# Side chains at the interface of a minibinder and aconitate hydratase

The target was a sequence from Lysinibacillus annotated as aconitate hydratase, possibly a single domain of that protein.

Target sequence: MISFEQRRLLHKFVVYDMAVQSLQRDYKVIENLKMSKVYLPILDKLLDDISQECYNAKRLLAKDKIRVVKWEKKCEYFSDLTVATAGEDLVLTYANQALKTQVEKLLLSHQNK

The binder was a helical miniprotein of 64 residues.

Starting sequence: PTAEDLLEIYQAAGREEEARRQILEEMLADIKDTEKRRLMEELIKNFPKMSNEEILEVFEKIFA

This is the structural model for those sequences.
């Protein structure tokens, strides 16, 4: 069992971590484009900002002995997150489309800075 | 956190009633104000039949 504040921090970590992974994949695609020198600095800035928040969330979770063990896509609609805690391990089910939407919202909010 | 931030956590729990109930119970545990506790208890009772917009309105009353 985790507190709601711990759940909120875990959720932030999940969304930010997914954003980092998405940006890293896009970086590999964009670095091969003709205009890469225009686009890569923008991605670098986004990666820096979001990675810092992701790391901060991970560090705060670790202080509470909360660590993400693995992520498993169960089907098109749902994924399971396995979390180690000070007590029992937890398995949290996430709606894939809800997370995708939240990641997109996060990226859009940082893109205008 | 904003009421919309809280709705996002609620929505991301898939659509399993028990997962969403657990999130709401966690929120209730942190509320000390008697009237806000009453509002959350009513939400926990009724949420399976409520729209996301209705849930957001309750979150706004409690956490705004």
């Amino acid at each position: 069992m985790i507190s709601f504040e711990q759940r909120r921090l875990l959720h932030k970590f999940v969304v930010y971590d997914m954003a980092v992974q998405s940006l890293q994949r896009d970086y590999k695609v964009i670095e091969n484009l003709k205009m890469s020198k225009v686009y890569l600095p923008i991605l670098d800035k986004l990666l820096d900002d979001i990675s810092q928040e992701c790391y901060n969330a991970k560090r705060l979770l670790a202080k509470d002995k909360i660590r993400v063990v693995k992520w498993e896509k169960k089907c098109e609609y749902f994924s399971d997150l396995t979390v180690a805690t000070a007590g029992e391990d937890l398995v949290l089910t996430y709606a894939n489309q809800a997370l995708k939407t939240q990641v997109e919202k996060l990226l859009l909010s940082h893109q205008n800075k | 956190p904003t009421a919309e931030d809280l709705l996002e956590i609620y929505q991301a729990a898939g659509r399993e009633e028990e997962a969403r109930r657990q999130i709401l119970e966690e929120m209730l545990a942190d509320i000390k104000d008697t009237e806000k506790r009453r509002l959350m208890e009513e939400l926990i009772k009724n949420f399976p039949k409520m729209s996301n917009e209705e849930i957001l309105e309750v979150f706004e009353k409690i956490f705004a």

The site on the target combined an N-terminal stretch running from Ile2 into a helix bearing Phe4, Arg7, Arg8 and His11, strands carrying Phe78 and Val91 to Ala95, and a helical surface from Ala98 to Lys105. All structures and binding effects described here were computed rather than measured. Each design was made from, and compared with, the best one so far, called the reference. The first reference was the starting design, which had no reliable predicted placement on the target.

## 1. Asparagine in place of Glu16

The binder's Glu16 lay in the loop after helix 1, with no contacts that could be assigned. Asparagine, shorter and uncharged, was predicted to be neutral in effect. The placement remained uncertain, and the mutation was not kept.

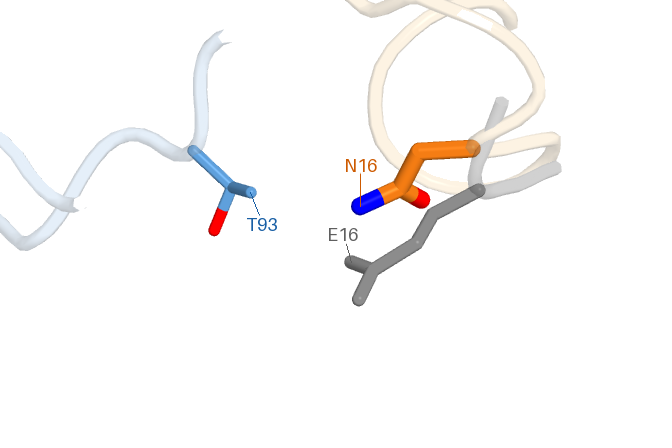
Asparagine (orange) in place of the binder's Glu16 (gray), with the target's Thr93 (blue). The close-ups each come from a single predicted structure, whose polar contacts are dashed; the discussion ignores those that don't recur across predictions.

## 2. Tyrosine in place of Leu7

An aromatic ring replaced Leu7 in the binder's first helix, whose partners were unknown. This design scored below the reference. It had no dependable placement either, so contacts could not explain the loss.

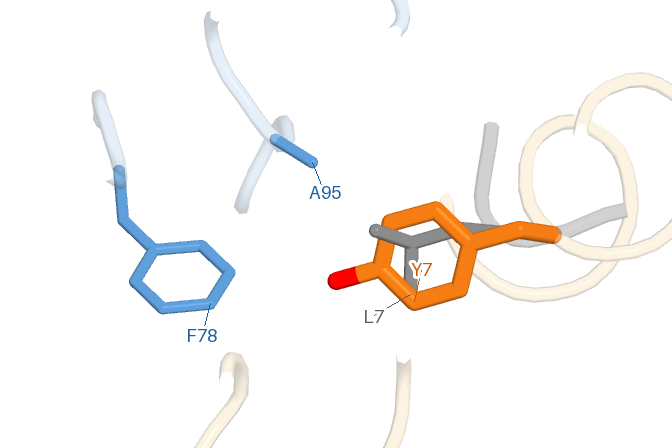
Tyrosine in place of Leu7 near the target's Phe78 and Ala95, with the old binder laid onto the new pose.

## 3. Phenylalanine in place of Ala12

The binder's small Ala12, in helix 1 and also without assignable contacts, became a bulky phenylalanine. The mutation was expected to hurt. How the binder sat stayed unresolved, leaving the cause open.

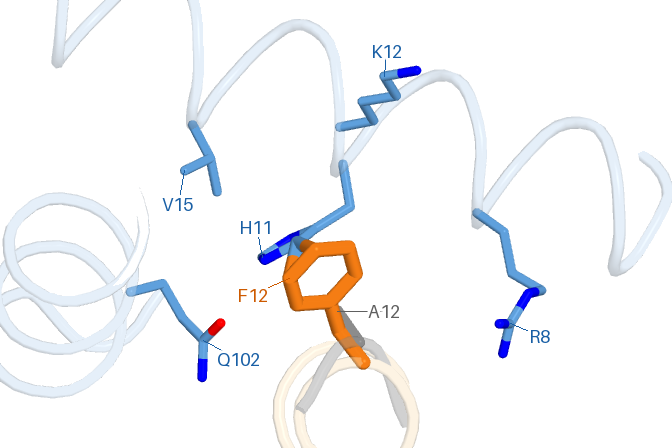
Phenylalanine in place of Ala12 near the target's Arg8, His11 and Gln102, with the old binder laid onto the new pose.

## 4. Arginine in place of Asp30

This mutation reversed the charge of Asp30 in binder helix 2, which had no established partner. The design came out behind in the prediction, again without a trustworthy placement. Added positive charge may have suited this arginine-bearing site poorly.

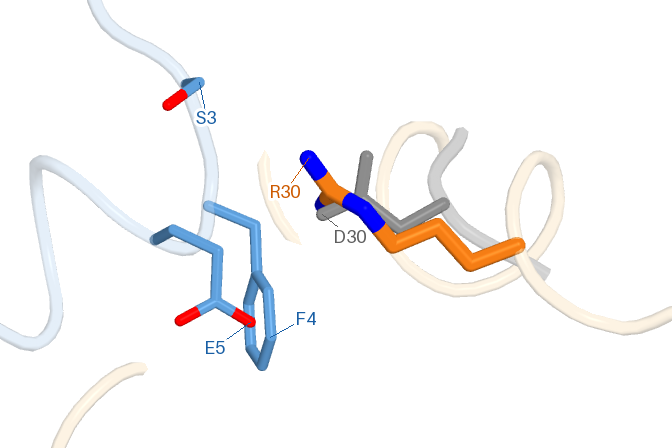
Arginine in place of Asp30, with the target's Ser3, Phe4 and Glu5.

## 5. Aspartate in place of Glu8

The binder's Glu8, in helix 1 with its contacts undefined, was shortened by one methylene. The change was predicted to be deleterious. No clear binding mode emerged to explain this, although aspartate generally supports a helix less well than glutamate.

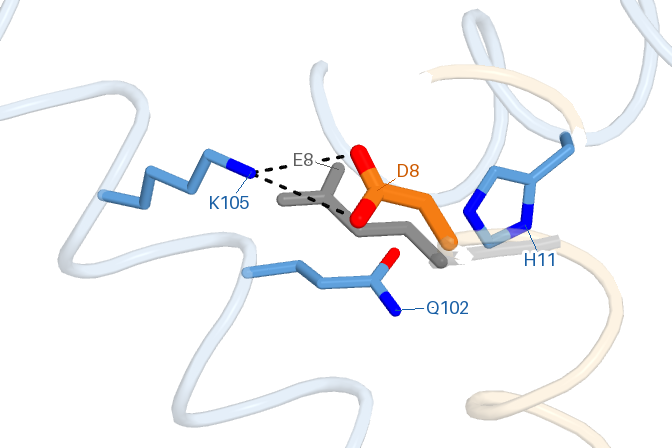
Aspartate in place of Glu8, with the target's His11, Gln102 and Lys105.

## 6. Glutamate in place of Asp5

The binder's Asp5, in the same helix and likewise without defined contacts, was lengthened by one methylene. This design scored above the reference and replaced it.

The binder now had a credible placement, in which Glu5 formed a salt bridge with the target's Arg8. The longer side chain probably brought its charge within easier reach of the arginine, and it may also have steadied the helix.

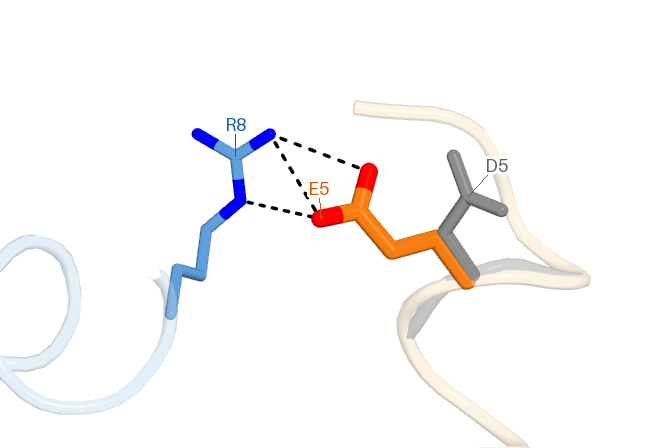
Glutamate in place of Asp5, with the target's Arg8.

## 7. Proline in place of Thr34

Proline replaced Thr34 of binder helix 3, which made no lasting contact with the target. The mutation was predicted to be very harmful, and the placement became uncertain. Proline restricts the backbone and lacks an amide hydrogen, so it may have acted indirectly through the fold.

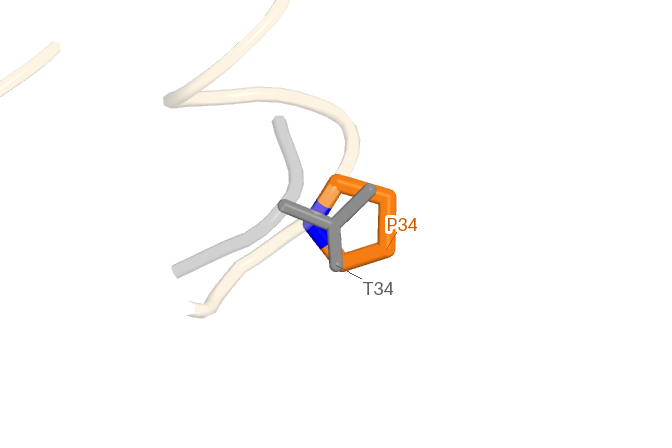
Proline in place of Thr34, laid onto the earlier design's pose, with no target residue close enough to draw.

## 8. Glutamate in place of Gln22

Gln22, in binder helix 2, only grazed the target's Met1 and Arg7. Turning its amide into a carboxylate was expected to hurt, and the design had no reliable placement. A nearby arginine was thus no guarantee that an acid would help, and the faint original contacts did not explain the loss.

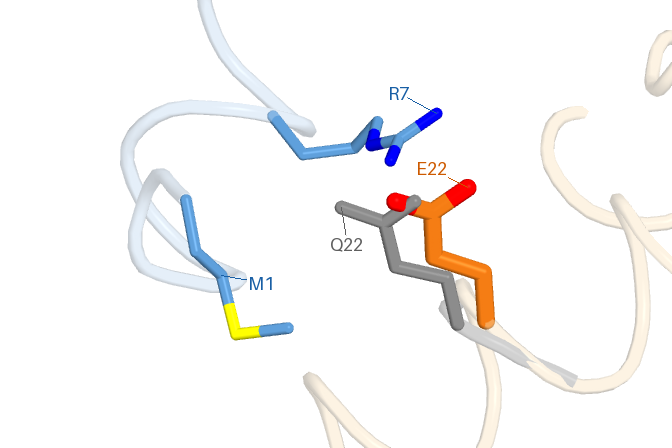
Glutamate in place of Gln22, with the target's Met1 and Arg7.

## 9. Phenylalanine in place of Ala12, lysine in place of Glu16

The binder's Ala12 rested against the target's Tyr94 and shared a backbone-to-backbone hydrogen bond with Ala95, while Glu16 lay against the target's Thr93. With phenylalanine and lysine at these positions, the design came out far behind in the prediction and lost its defined placement. A large ring may not have fitted where the backbones met, but the charge reversal could also have contributed.

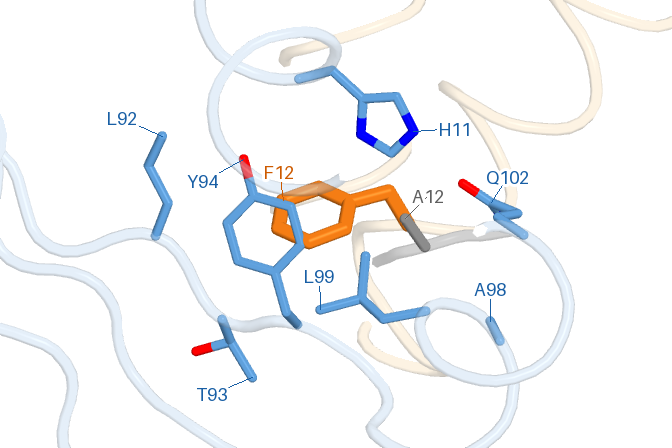
Phenylalanine in place of Ala12, laid onto the earlier design's pose, with target residues including His11, Tyr94 and Leu99.

## 10. Lysine in place of Leu6, leucine in place of Glu8

In binder helix 1, Leu6 leaned on the target's Phe4. Glu8 lay against the target's Gln102, hydrogen-bonded to it through the backbone, and formed a salt bridge with Lys105.

Together, lysine and leucine were predicted to be strongly deleterious, leaving no convincing binding mode. A charge beside a nonpolar ring and the removal of an ion pair were both plausible causes.

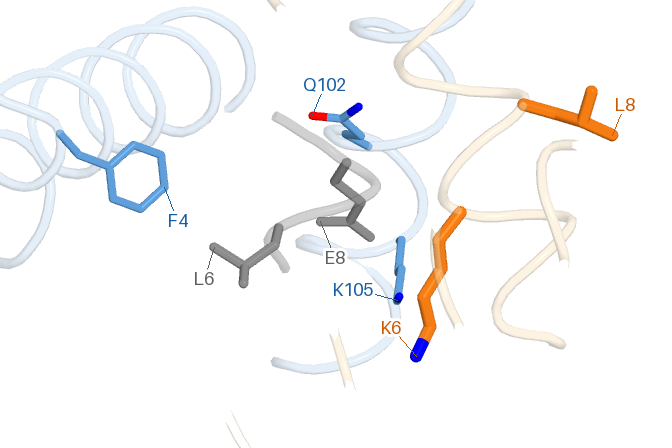
Lysine in place of Leu6 and leucine in place of Glu8, laid onto the earlier design's pose, with the target's Phe4, Gln102 and Lys105.

## 11. Glycine in place of Gln22

Glycine removed the binder side chain that had brushed the target's Met1 and Arg7. The design scored below the reference and could not be placed with confidence. Glycine may have loosened helix 2, though that would not account for the loss with glutamate at the same position.

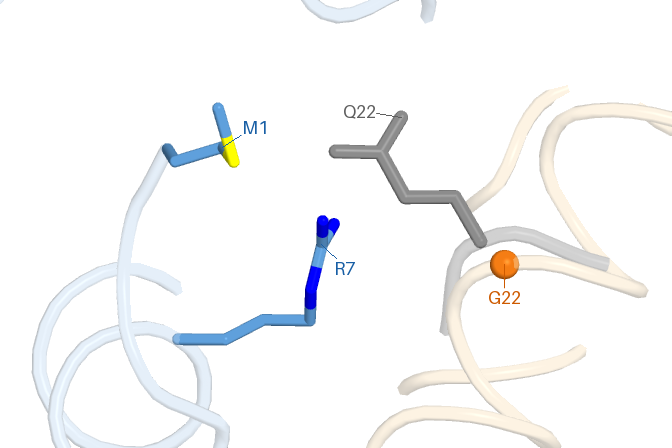
Glycine in place of Gln22, with the target's Met1 and Arg7.

## 12. Histidine in place of Glu16

An imidazole ring replaced the binder's loop glutamate, which had rested on the target's Thr93. This was expected to hurt greatly, and no dependable placement remained. Since uncharged asparagine had been harmless in the starting design, the ring's shape seemed a likelier cause than the lost charge.

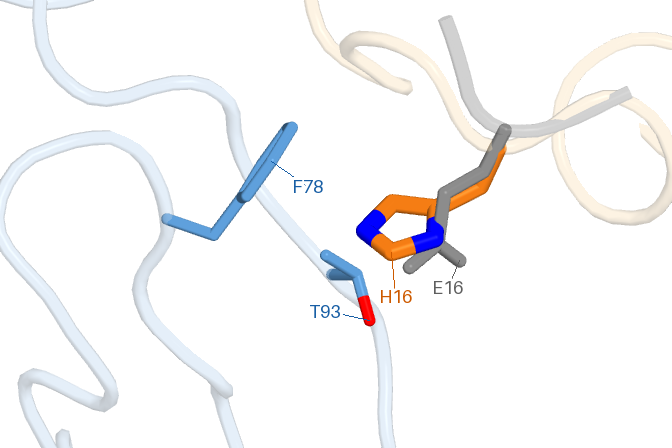
Histidine in place of Glu16, laid onto the earlier design's pose, with the target's Phe78 and Thr93.

## 13. Threonine in place of Glu8, glutamine in place of Ile9

Ile9, in binder helix 1, nestled among the target's Phe4, Arg7, Arg8 and His11, while Glu8 engaged the target's Gln102 and Lys105. The double mutant scored far below the reference, with its placement unresolved. Polar glutamine probably replaced isoleucine's packing poorly, and threonine could not form the salt bridge, but their effects were not separated.

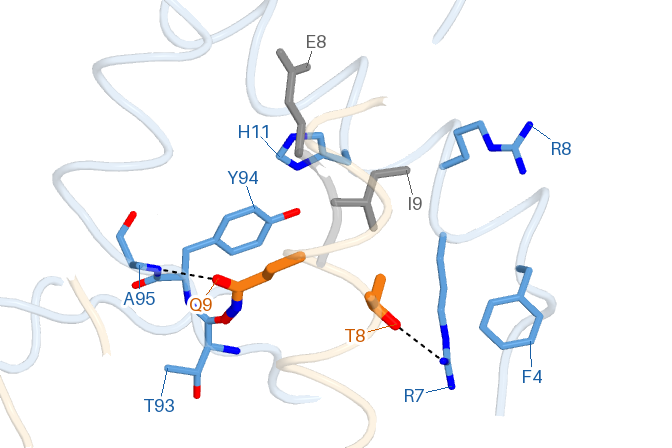
Threonine in place of Glu8 and glutamine in place of Ile9, with target residues including Phe4, Arg7, Arg8 and His11.

## 14. Valine in place of Leu6, asparagine in place of Glu16

Two binder side chains were shortened: Leu6, which touched the target's Phe4, and Glu16, which touched its Thr93. The design came out far ahead in the prediction, and both mutations joined Glu5 in the new reference.

Val6 still lay against Phe4, and Asn16 lightly brushed the target's Phe78 and Thr93. The binder's Glu8 no longer packed against Gln102. Smaller side chains may have let the binder settle more comfortably. Asparagine alone had made no appreciable difference, but in a different background, so neither mutation could take sole credit.

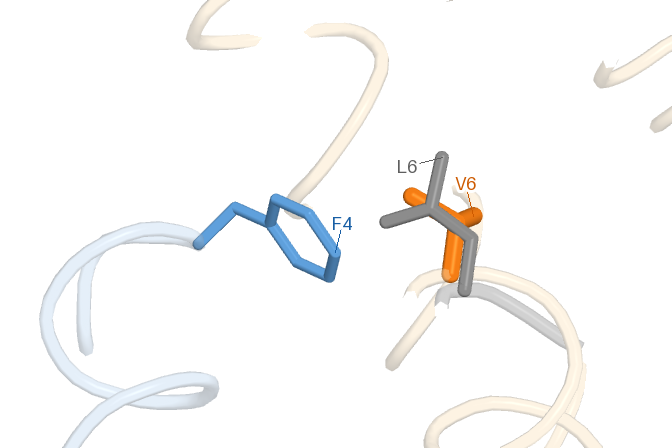
Valine in place of Leu6, with the target's Phe4.

## 15. Arginine in place of Ile9, glycine in place of Ala12

The binder's Ile9 sat among the target's Phe4, Arg7, Arg8 and His11, and Ala12 met its Tyr94 and Ala95. Introducing arginine and glycine was predicted to be very harmful, and the binding mode was no longer clear. Arginine may have been repelled by the target's arginines, while glycine gave up a packing methyl group and may have weakened the helix.

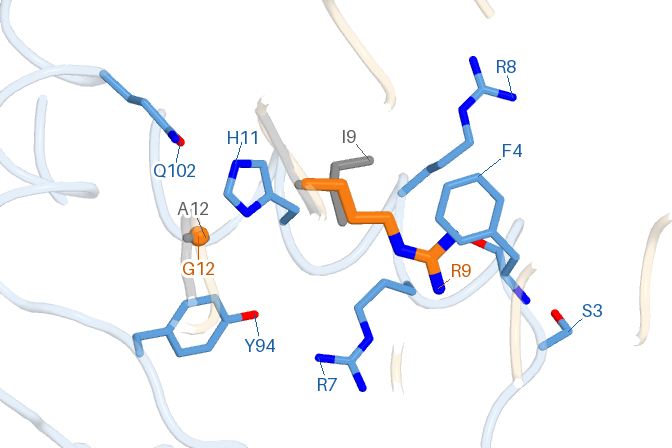
Arginine in place of Ile9 and glycine in place of Ala12, laid onto the earlier design's pose, with target residues including Phe4, Arg7, Arg8 and Tyr94.

## 16. Glutamate in place of Ala13, asparagine in place of Glu25

Ala13, in binder helix 1, made glancing contact with the target's Phe78, Thr93 and Ala95, whereas Glu25 in helix 2 had no consistent partner. The two mutations were expected to hurt severely and left the placement in doubt. A larger, charged residue may have crowded the target's strands, although asparagine could also have destabilized helix 2.

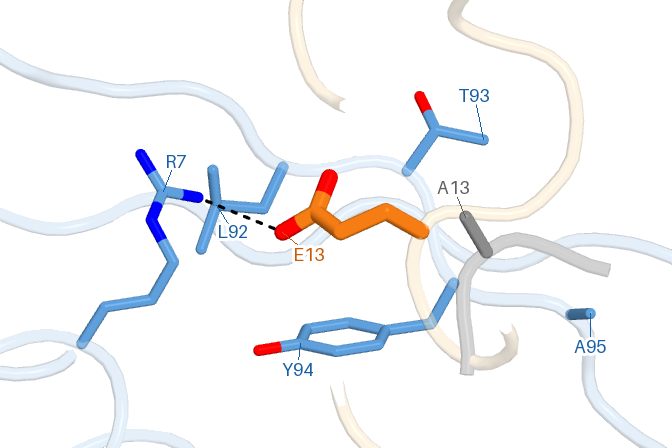
Glutamate in place of Ala13, with the target's Arg7 and Leu92 to Ala95.

## 17. Asparagine in place of Arg15

A short amide replaced Arg15, a binder loop residue with no persistent target contact. The mutation was predicted to be strongly beneficial, and this design became the reference.

Asn15 only skimmed the target's Phe78, too little to explain the gain. Removing a positive charge near a basic site may have helped, as may asparagine's ease in adopting turn conformations.

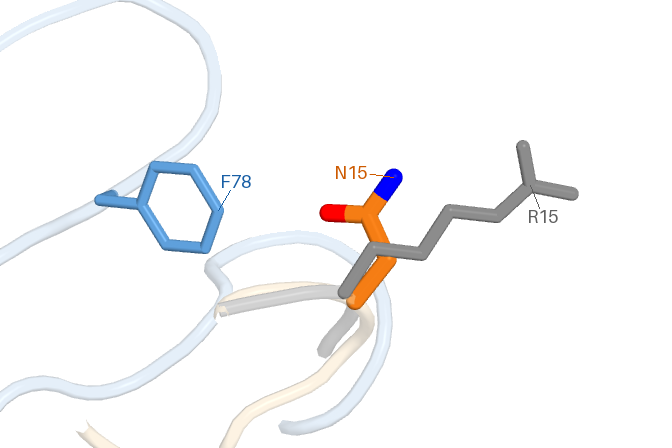
Asparagine in place of Arg15, with the target's Phe78.

## 18. Methionine in place of Ala12

Long, flexible methionine replaced the binder alanine that lay against the target's Tyr94 and hydrogen-bonded to the Ala95 backbone. The design scored below the reference.

Met12 kept both interactions and also reached the target's His11, Ala98 and Leu99, but the binder's Glu8 lost its backbone hydrogen bond to Gln102. The extra bulk may have nudged helix 1, costing more than the added packing returned.

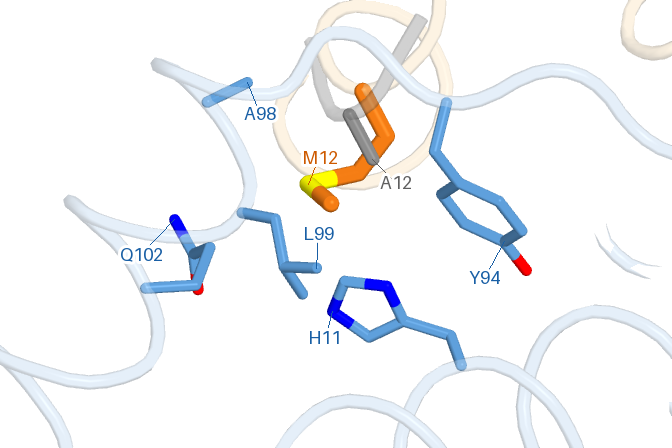
Methionine in place of Ala12, with the target's His11, Tyr94, Ala98, Leu99 and Gln102.

## 19. Serine in place of Asn16, aspartate in place of Glu26

In the reference, the binder's Asn16 now rested on the target's Phe78. Glu26, in helix 2, lay along the target's Ile2, Phe4 and Arg7 and formed a salt bridge with that arginine. With both side chains shortened, the design came out far behind in the prediction.

Ser16 held no steady contact, and Asp26 kept the salt bridge but lost the packing. Reach therefore seemed to matter at one or both positions.

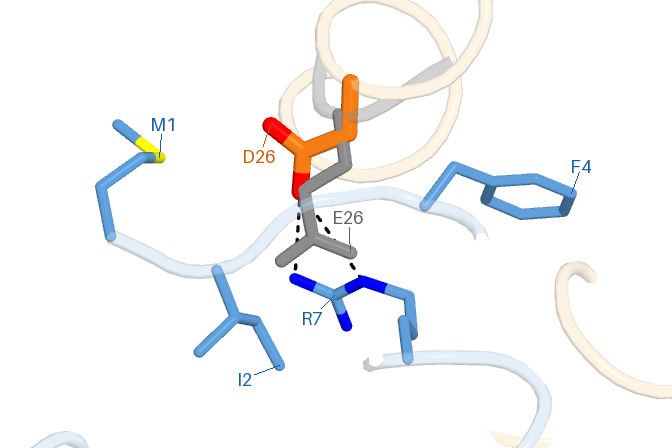
Aspartate in place of Glu26, with the target's Met1, Ile2, Phe4 and Arg7.

## The best design and the target's preferences

Design 17 was the best overall, scoring far above the start with a confidently predicted interface. It carried glutamate in place of Asp5, valine in place of Leu6, and asparagine in place of both Arg15 and Glu16.

Final sequence: PTAEEVLEIYQAAGNNEEARRQILEEMLADIKDTEKRRLMEELIKNFPKMSNEEILEVFEKIFA

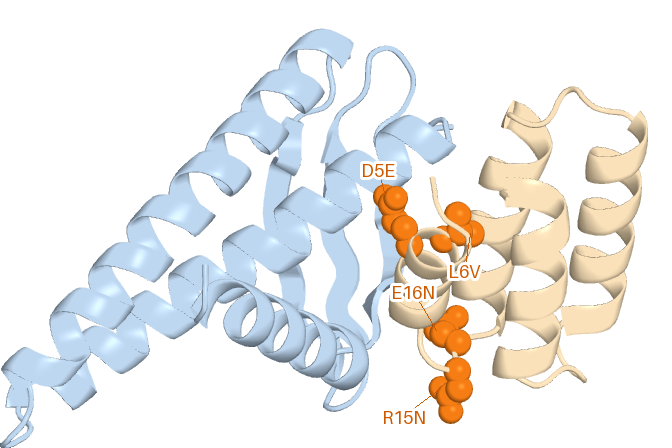
The final complex, with the target in pale blue, the binder in pale orange and the side chains that differed from the start as orange spheres.

The predictions favored a binder that surrounded the target's Phe4 with nonpolar side chains, supplied by Val6, Ile9 and Met27, while Ile23 lay against the target's Arg7. Around this patch, the binder's Glu5, Glu8 and Glu26 paired with the target's Arg8, Lys105 and Arg7, respectively. Designs with glutamate ranked above those with aspartate at all three positions, although position 26 was changed only alongside another. The binder's Asp30 added a hydrogen bond to the backbone of Phe4.

Facing the target's strands, the predictions favored small residues: alanine at binder position 12, where the backbones hydrogen-bonded, and probably at 13, with Ala19 against the target's Thr93 and asparagines at loop positions 15 and 16 near Phe78. They disfavored bulk at 12, histidine at 16, glutamate or glycine at 22 and proline at 34, as well as tyrosine at 7 and arginine at 30 in the starting design. On the evidence of paired mutations only, they also argued against lysine at 6 and polar or charged residues at 9.